The target is a phosphate transport regulator from Alicyclobacillaceae.

Target sequence: MFKKKNRFFDMLVRITENLLNAALVFQDGLKNYRNGDQLFLSIKPYETAGDEYTHQMIRELNATYMTPIDREDILALATKLDQILDGLEAAANRFDMFDIRTIDTFMLDFAANIVHCSGQLEQAMKALQKRNMLEIRQYTVRINQLENEGDKLMRDSIKSLFARTTDPVEIIKLKEVYEMLEEVSDSCEEAAQVLESIVMTNA

Starting antibody Fv, numbered sequentially along each chain: VH: QVQLQQSGSEMARPGASVKLPCKASGDEFTFLKDHWVKQRHGHGPEWIGNIRNKSGRANYAEKFKNKVTLTVDRSSRTVYMHLSRLTSEDSAVYYCTRKDLHERKSYWGQGTSLTVSS VL: DILMTQTPLSLPVSLGDQASISCRSSQNLRFFLRRRQLEWYLQRPGQSPKLLIYKFSFTASGVPDRFSGSGSGTDFTLKISRVEAEDLGIYYCFQRLKRRSTFGGGTKLEIK

Computed backbone of the complex, before any changes:
Amino acid sequence: MFKKKNRFFDMLVRITENLLNAALVFQDGLKNYRNGDQLFLSIKPYETAGDEYTHQMIRELNATYMTPIDREDILALATKLDQILDGLEAAANRFDMFDIRTIDTFMLDFAANIVHCSGQLEQAMKALQKRNMLEIRQYTVRINQLENEGDKLMRDSIKSLFARTTDPVEIIKLKEVYEMLEEVSDSCEEAAQVLESIVMTNA
Amino acid sequence: QVQLQQSGSEMARPGASVKLPCKASGDEFTFLKDHWVKQRHGHGPEWIGNIRNKSGRANYAEKFKNKVTLTVDRSSRTVYMHLSRLTSEDSAVYYCTRKDLHERKSYWGQGTSLTVSS
Amino acid sequence: DILMTQTPLSLPVSLGDQASISCRSSQNLRFFLRRRQLEWYLQRPGQSPKLLIYKFSFTASGVPDRFSGSGSGTDFTLKISRVEAEDLGIYYCFQRLKRRSTFGGGTKLEIK
Repeated sequence: MFKKKNRFFDMLVRITENLLNAALVFQDGLKNYRNGDQLFLSIKPYETAGDEYTHQMIRELNATYMTPIDREDILALATKLDQILDGLEAAANRFDMFDIRTIDTFMLDFAANIVHCSGQLEQAMKALQKRNMLEIRQYTVRINQLENEGDKLMRDSIKSLFARTTDPVEIIKLKEVYEMLEEVSDSCEEAAQVLESIVMTNA
Repeated sequence: QVQLQQSGSEMARPGASVKLPCKASGDEFTFLKDHWVKQRHGHGPEWIGNIRNKSGRANYAEKFKNKVTLTVDRSSRTVYMHLSRLTSEDSAVYYCTRKDLHERKSYWGQGTSLTVSS
Repeated sequence: DILMTQTPLSLPVSLGDQASISCRSSQNLRFFLRRRQLEWYLQRPGQSPKLLIYKFSFTASGVPDRFSGSGSGTDFTLKISRVEAEDLGIYYCFQRLKRRSTFGGGTKLEIK
């Protein structure tokens, strides 16, 4: 028998699709980089849309007595997904604030990692929408692996930074940029951990 | 349930360093962040910083960046707060705390009372 | 850093009264609802703080429904519909951001 469509799952998929699109725009913005202002402005519409979807989710949760999974789990997923997007916007803002003039391979590798994490989250949310709990686990495993890669990338970026410059202003700027980009990957794993908890509860 | 075990009292001399443990028991260690809070007698709490237990990466409030270092020993499930160049202003109760994955529950250690006196 | 200003500093009550405690942030928290979170804590004498409200208005696990949080933007309120003896202590609002967090100065709820 077909499972009933549920608007909360539809909203979670929509939030996650918006996140993936923002990640793709961020990656393209680094590949075709003009300046930090243009990068930040390119992300702003996705943050605005994500904010609206999340407010809509909260209003619907407050107006609905019965939910398909625990309402706390729905709120946690929406919150973690929004934290990823907010972190991406905050990272983009640093390119403008610090007047970043050149894009290095670490920045591009972080962007690719974030795109991959966001893609796995989108697949996981679609699997949740179908109530396929076993399928969700394959995506959360991949996100954990991608976050481990992000941790390694962070370590390598800091080693390279200190090896290539002693200018303390440059170190402060680039260290913060790398740290913020890695935090986006870490936020993706946090969302994956909520999904694993949901699988344990509902499988 | 998560329990956070801290030392009860610590004494130190001005200029010294101290290392305050927070040992976790229970399920969710590697997924979570531990936060540290300073509370001087008769004052409100101050957020010091946090540490991600999986990676060991930490964030600090500006006031504490040059005073505090957070580290984690995953094998013993213990987070350490390192305080350096102690002064009498560092005399306080220090709490470690964490949230569950859904952020609906807050677990707090009993606090470590640090006394810095000459 | 975001400053969190609480009023009143002290709130004398009788058991069974309603109580209302205010918290004001120096910056708008609503715009970053998902990133900047507002929480309320109770600290009883000799105890560590206890979470009452998370994400602005949601009641924490095990907290009685007589506690409610409301507000948006820069102005937030914790209400207690019927004060019980166990509710006495100091109440703190707390804004939580992934990289930086700030406590309010506190409001002492005490018996007249």

All structures and binding outcomes here are computed predictions, not measurements.

## Mutant 1

Is this binder improved by heavy-chain Phe31Gln + Glu103Gln? It appears not; predicted binding worsens sharply. Phe31 in CDR-H1 rests against target Gln193, and Glu103 in CDR-H3 forms a salt bridge with target Lys80. The mutant gives up an aromatic ring and a charge together and cannot be placed reliably, so either loss could be responsible.

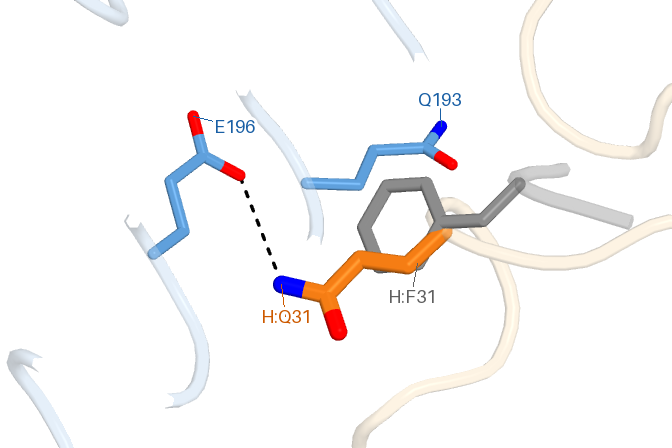
Heavy-chain Phe31Gln near target Gln193 and Glu196, with the old side chain gray, the new one orange and target residues blue. Here and below, any dashes link polar atoms that lie close in one sampled model; the discussion ignores those that don't recur across predictions.

## Mutant 2

Does heavy-chain His102Asn cost us anything? Yes, predicted binding drops. His102 in CDR-H3 lies against target Glu72, Asp73 and Ala76 and hydrogen-bonds to Asp73. Asparagine is polar but shorter and may not reach as well, though its pose is too uncertain to tell.

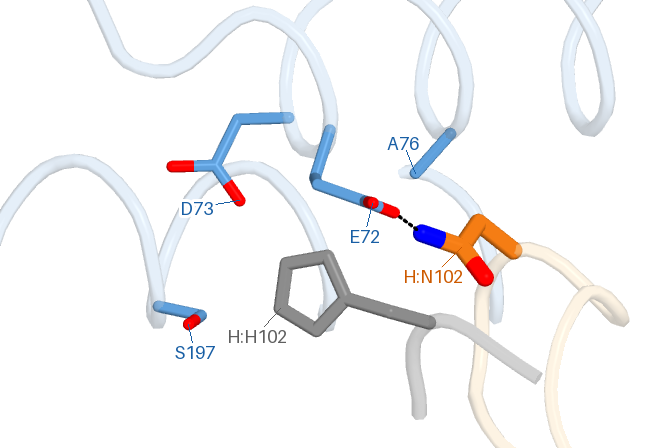
Heavy-chain His102Asn with target Glu72, Asp73, Ala76 and Ser197.

## Mutant 3

Would heavy-chain His102Leu strengthen the modelled grip? No, it weakens it greatly, leaving no dependable pose. Leucine cannot replace histidine's hydrogen bond to target Asp73, and a purely hydrocarbon side chain probably suits this acidic patch poorly.

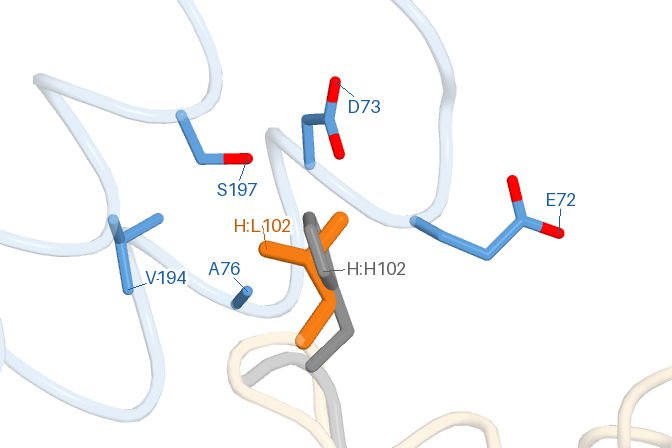
Heavy-chain His102Leu with target Glu72, Asp73, Ala76, Val194 and Ser197.

## Mutant 4

Can heavy-chain Arg57Asn out-bind the current lead? No, it is predicted to fall short. Arg57 in CDR-H2 leans on target Met154, near several acidic residues. Asparagine has neither its reach nor its charge, and both may matter, but the mutant's placement is unresolved.

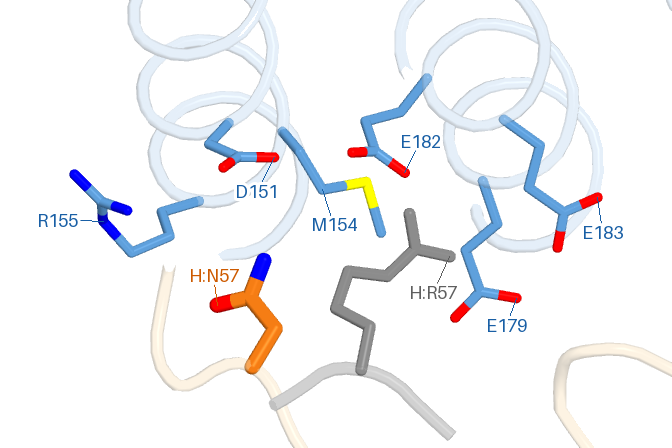
Heavy-chain Arg57Asn with target Met154, Glu179, Glu182 and Glu183.

## Mutant 5

Is the binder improved by heavy-chain Leu101Thr + light-chain Leu33Pro? It appears not; predicted binding hardly changes. The binder shifts, and CDR-H3 position 101 trades packing on target Gln193 for Val194. In CDR-L1, Leu33 has no consistent partner, while proline grazes target Asp86, Gly87 and Ala90. The exchange seems about even, and neither edit is kept.

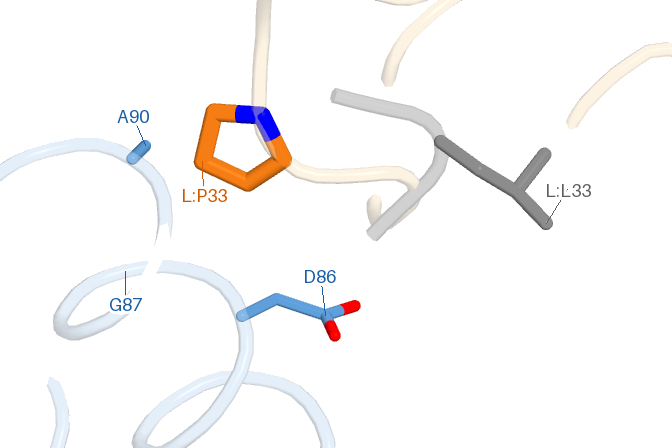
Light-chain Leu33Pro with target Asp86, Gly87 and Ala90, the old binder overlaid on the new pose.

## Mutant 6

Does heavy-chain Lys54Arg + light-chain Arg30Tyr cost us anything? Yes, the model expects weaker binding. Arginine in CDR-H2 preserves the lysine's salt bridges to target Glu147 and Glu189, while tyrosine in CDR-L1 loses only a faint touch on target His55. These small differences do not explain the decline.

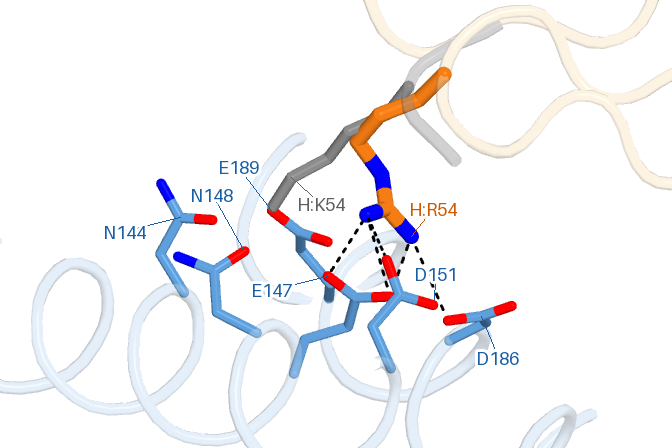
Heavy-chain Lys54Arg with target Glu147, Asp151, Asp186 and Glu189.

## Mutant 7

Would heavy-chain Arg57Tyr + light-chain Arg99Asp tighten the predicted grip? No, it loosens it severely, and no trustworthy pose emerges. Arg57 lies on target Met154, and Arg99 in CDR-L3 forms a salt bridge with target Glu183. Removing both positive charges and adding a negative one plausibly disfavors this acidic surface, though the edits cannot be judged separately.

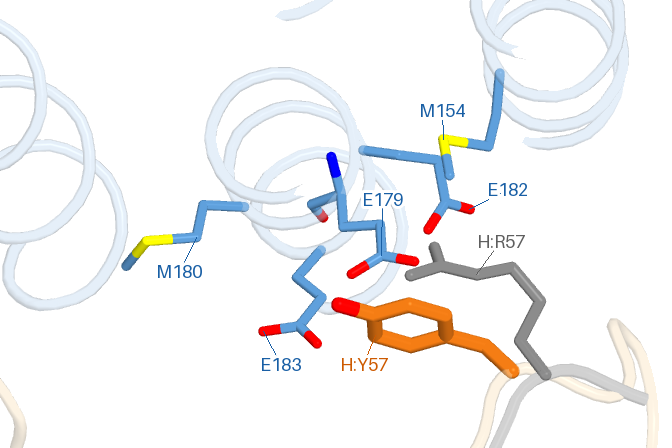
Heavy-chain Arg57Tyr, overlaid on the earlier pose, with target Met154, Glu179 and Glu183.

## Mutant 8

Can heavy-chain Glu103Ile + light-chain Phe31Tyr out-bind the current lead? No, it falls far short in the prediction. Isoleucine cannot keep the salt bridge to target Lys80, and tyrosine adds a hydroxyl to a CDR-L1 ring that only brushes target Asp51. The first change looks more disruptive, but there is no reliable pose to check.

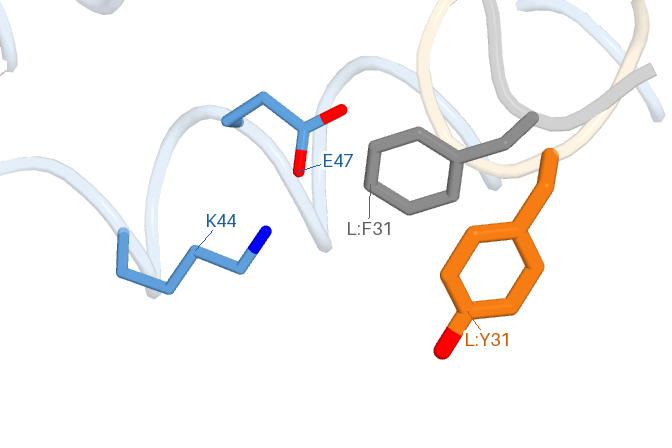
Light-chain Phe31Tyr, overlaid on the earlier pose, with target Lys44 and Glu47.

## Mutant 9

Is the binder improved by heavy-chain Ser55Pro + Glu103Ile? It appears not; computed binding is much worse and the pose uncertain. Ser55 just reaches target Asp151, and proline may distort CDR-H2. Every mutant replacing Glu103 has fared badly, suggesting that its pairing with target Lys80 helps in this pose, although each carries another edit.

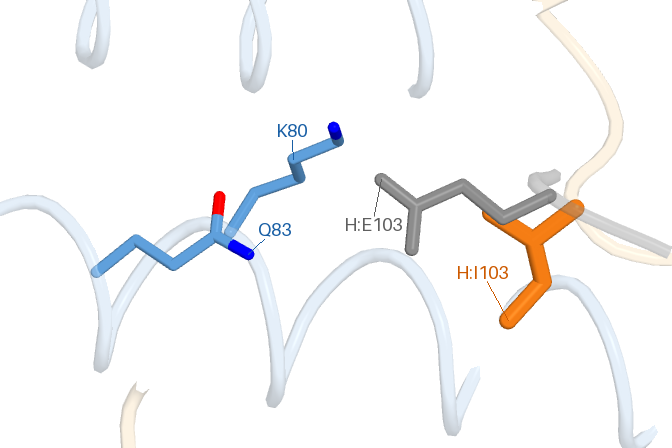
Heavy-chain Glu103Ile, overlaid on the earlier pose, with target Lys80 and Gln83.

## Mutant 10

Does heavy-chain His102Lys + light-chain Arg30Tyr cost us anything? No, predicted binding gains greatly, and the mutant becomes the current lead. Lys102 turns the hydrogen bond with target Asp73 into a salt bridge, still touches Ala76 and hydrogen-bonds to Ser197. Its length and charge may supply what asparagine and leucine lack. Tyr30, like the arginine, only skims target His55, so lysine is the likelier contributor, though it is never tested alone.

The binder also repositions. On the heavy chain, Lys54 gains a salt bridge to target Glu182, the Leu101 backbone hydrogen-bonds to target Lys80, and Phe31 leaves target Gln193. Glu103 trades its salt bridge for a hydrogen bond to target Gln83, so that bridge is evidently dispensable here.

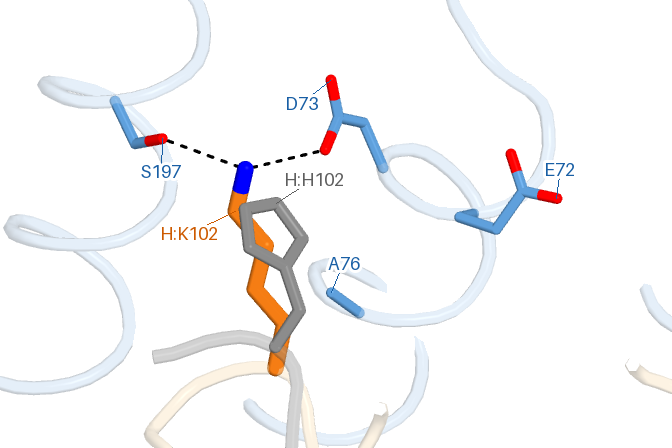
Heavy-chain His102Lys with target Glu72, Asp73, Ala76 and Ser197.

## Mutant 11

Would heavy-chain Phe31Leu + light-chain Arg34Ser strengthen the modelled grip? Yes, it does, and both edits carry forward. Phe31 covers target Asp186, Glu189 and Glu190, whereas leucine keeps only Glu189. In CDR-L1, Arg34 forms salt bridges with target Glu47 and Asp82. Serine instead nestles against Asp82 and Gln83, hydrogen-bonding to Asp82 through both backbone and side chain. That close fit may outweigh the lost charge pairs and heavy-chain Glu103's lost bond to target Gln83, but neither edit is isolated.

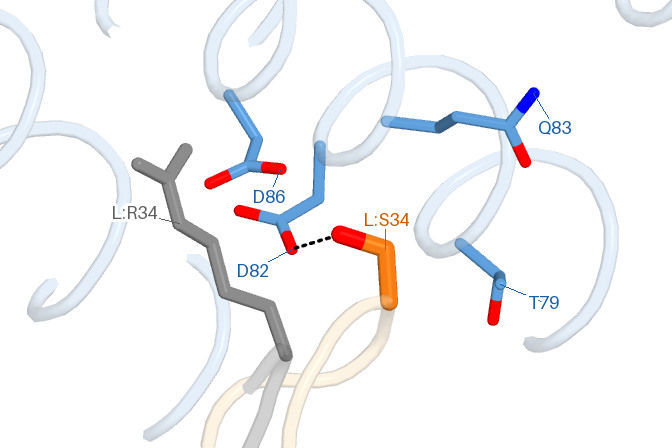
Light-chain Arg34Ser with target Thr79, Asp82, Gln83 and Asp86, the old binder overlaid on the new pose.

## Mutant 12

Can heavy-chain Leu32Arg out-bind the current lead? Yes, the model says it can, and it becomes the current lead. Leu32 in CDR-H1 makes no lasting contact, and arginine merely grazes target Gln193. Heavy-chain Leu31 regains target Asp186, while heavy-chain Leu101 and light-chain Tyr30 lose packing on target Lys80 and His55, respectively. The contacts explain little; general attraction to the acidic surface may help.

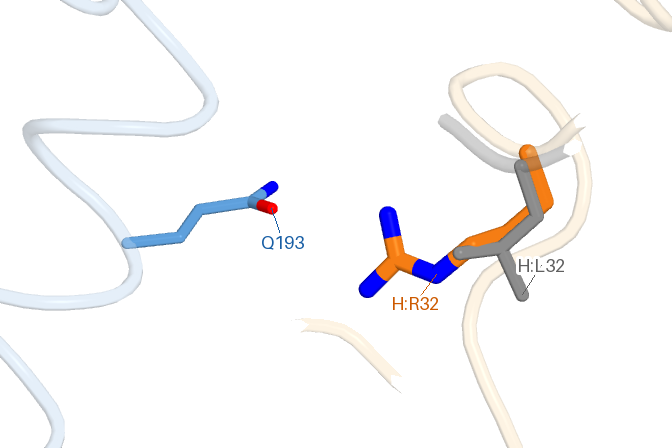
Heavy-chain Leu32Arg with target Gln193.

## Mutant 13

Is the binder improved by heavy-chain Ser55Ala + Leu101Gln? It appears not; predicted binding falls steeply. Alanine drops a marginal contact with target Glu183. Gln101 retains the backbone bond to target Lys80 and bonds to the backbone of Gln193, but loses leucine's packing on Glu190, Gln193 and Val194. Light-chain Leu33 also leaves target Asp82. The lost packing may be worth more than the new hydrogen bond.

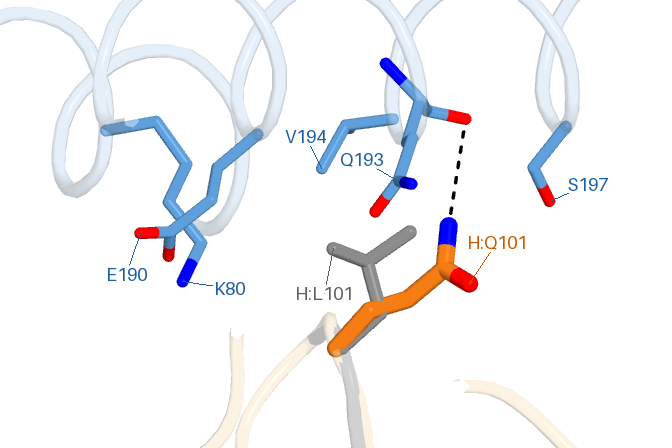
Heavy-chain Leu101Gln with target Lys80, Glu190, Gln193 and Val194.

## Mutant 14

Does heavy-chain Arg52Lys + Leu101Val cost us anything? Yes, much of the predicted binding is lost. The pose shifts, and CDR-H2 position 52 exchanges its salt bridge to target Glu183 for bridges to Glu147, Glu182 and Asp186. The shorter Val101 keeps target Gln193 and Val194 but loses Glu190 and the backbone bond to Lys80. Heavy-chain Leu31 slides off its acidic patch toward target Gln193. Extra salt bridges apparently cannot offset the altered fit, whichever edit causes it.

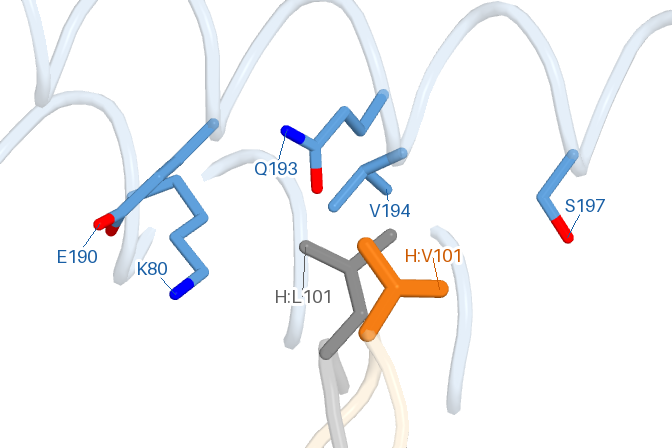
Heavy-chain Leu101Val with target Lys80, Glu190, Gln193 and Val194.

## Mutant 15

Would light-chain Phe31Trp + Lys55Leu strengthen the grip? No, predicted binding stays roughly where it was, and the current lead stands. Phe31 packs against target His55 and bonds to it through the backbone, whereas the bulkier tryptophan only brushes His55 and Asp51. In CDR-L2, leucine keeps lysine's contact with target Leu75 but not Thr79. Light-chain Leu33 loses packing too. New bonds from heavy-chain Arg32 to target Glu190 and from the light-chain Tyr30 backbone to target His55 may compensate.

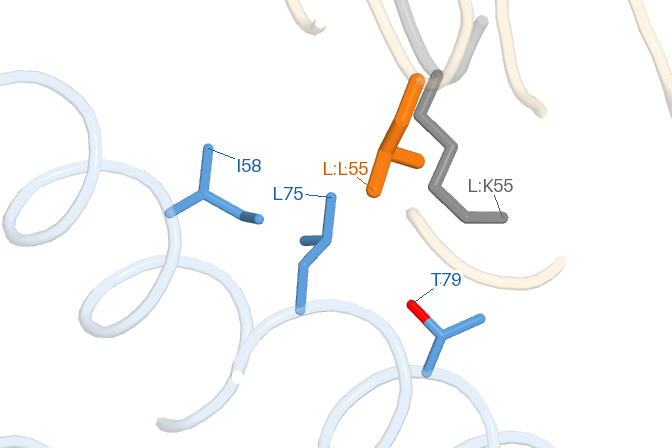
Light-chain Lys55Leu with target Ile58, Leu75 and Thr79.

## Mutant 16

Can heavy-chain Arg104Asp + light-chain Leu33Ser out-bind the current lead? No, it is predicted to fall far short, with no settled pose. Arg104 in CDR-H3 pairs with target Glu72, which aspartate should repel. Leu33 now sits among target Thr54, Ile58, Ala78, Thr79 and Asp82, a space serine is probably too small to fill. Proline's earlier tolerance there came in a different pose. Either edit could explain the loss.

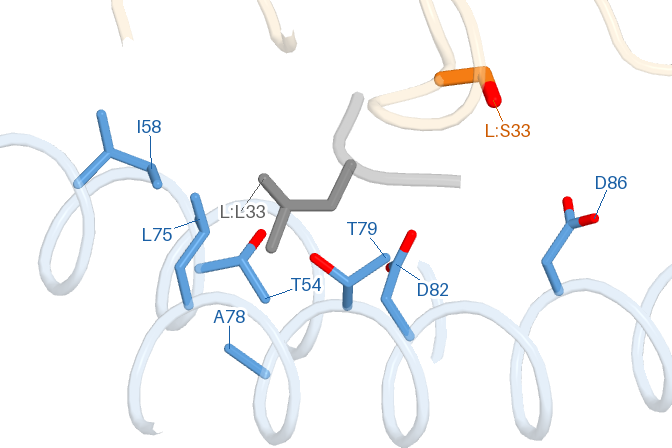
Light-chain Leu33Ser, overlaid on the earlier pose, with target Thr54, Ile58, Ala78, Thr79 and Asp82.

## What the target wants

The best design is mutant 12, carrying heavy-chain Phe31Leu + Leu32Arg + His102Lys and light-chain Arg30Tyr + Arg34Ser. It has a confidently modelled interface and is predicted to bind far better than the start.

Final sequence: VH: QVQLQQSGSEMARPGASVKLPCKASGDEFTLRKDHWVKQRHGHGPEWIGNIRNKSGRANYAEKFKNKVTLTVDRSSRTVYMHLSRLTSEDSAVYYCTRKDLKERKSYWGQGTSLTVSS VL: DILMTQTPLSLPVSLGDQASISCRSSQNLYFFLSRRQLEWYLQRPGQSPKLLIYKFSFTASGVPDRFSGSGSGTDFTLKISRVEAEDLGIYYCFQRLKRRSTFGGGTKLEIK

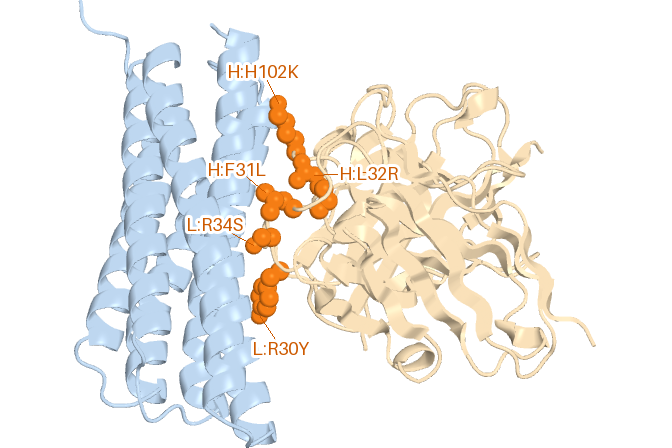
The final complex, with the target pale blue, the binder pale orange and side chains that differ from the start as orange spheres.

The predictions favor long, positive side chains against this target's acidic helices. Heavy-chain Lys102 and Arg104 meet target Asp73 and Glu72, heavy-chain Arg52 and Arg57 meet target Glu183, and heavy-chain Lys54 reaches target Glu147, Asp151, Glu182 and Asp186. Light-chain Arg35 and Lys98 share target Asp86, while arginine at heavy-chain 32 helps with little direct contact.

They also favor close fit: heavy-chain Leu101 against target Glu190, Gln193 and Val194, heavy-chain Leu31 beside target Glu189, light-chain Leu33 and Phe58 around target Ile58, and a small hydrogen-bonding serine at light-chain 34 against target Asp82.

They disfavor asparagine or leucine at heavy-chain 102 and asparagine at heavy-chain 57. With less certainty, since these edits come in pairs, they argue against replacing heavy-chain Glu103, facing target acids with aspartate, or trading the final pose's packed leucines for new polar contacts.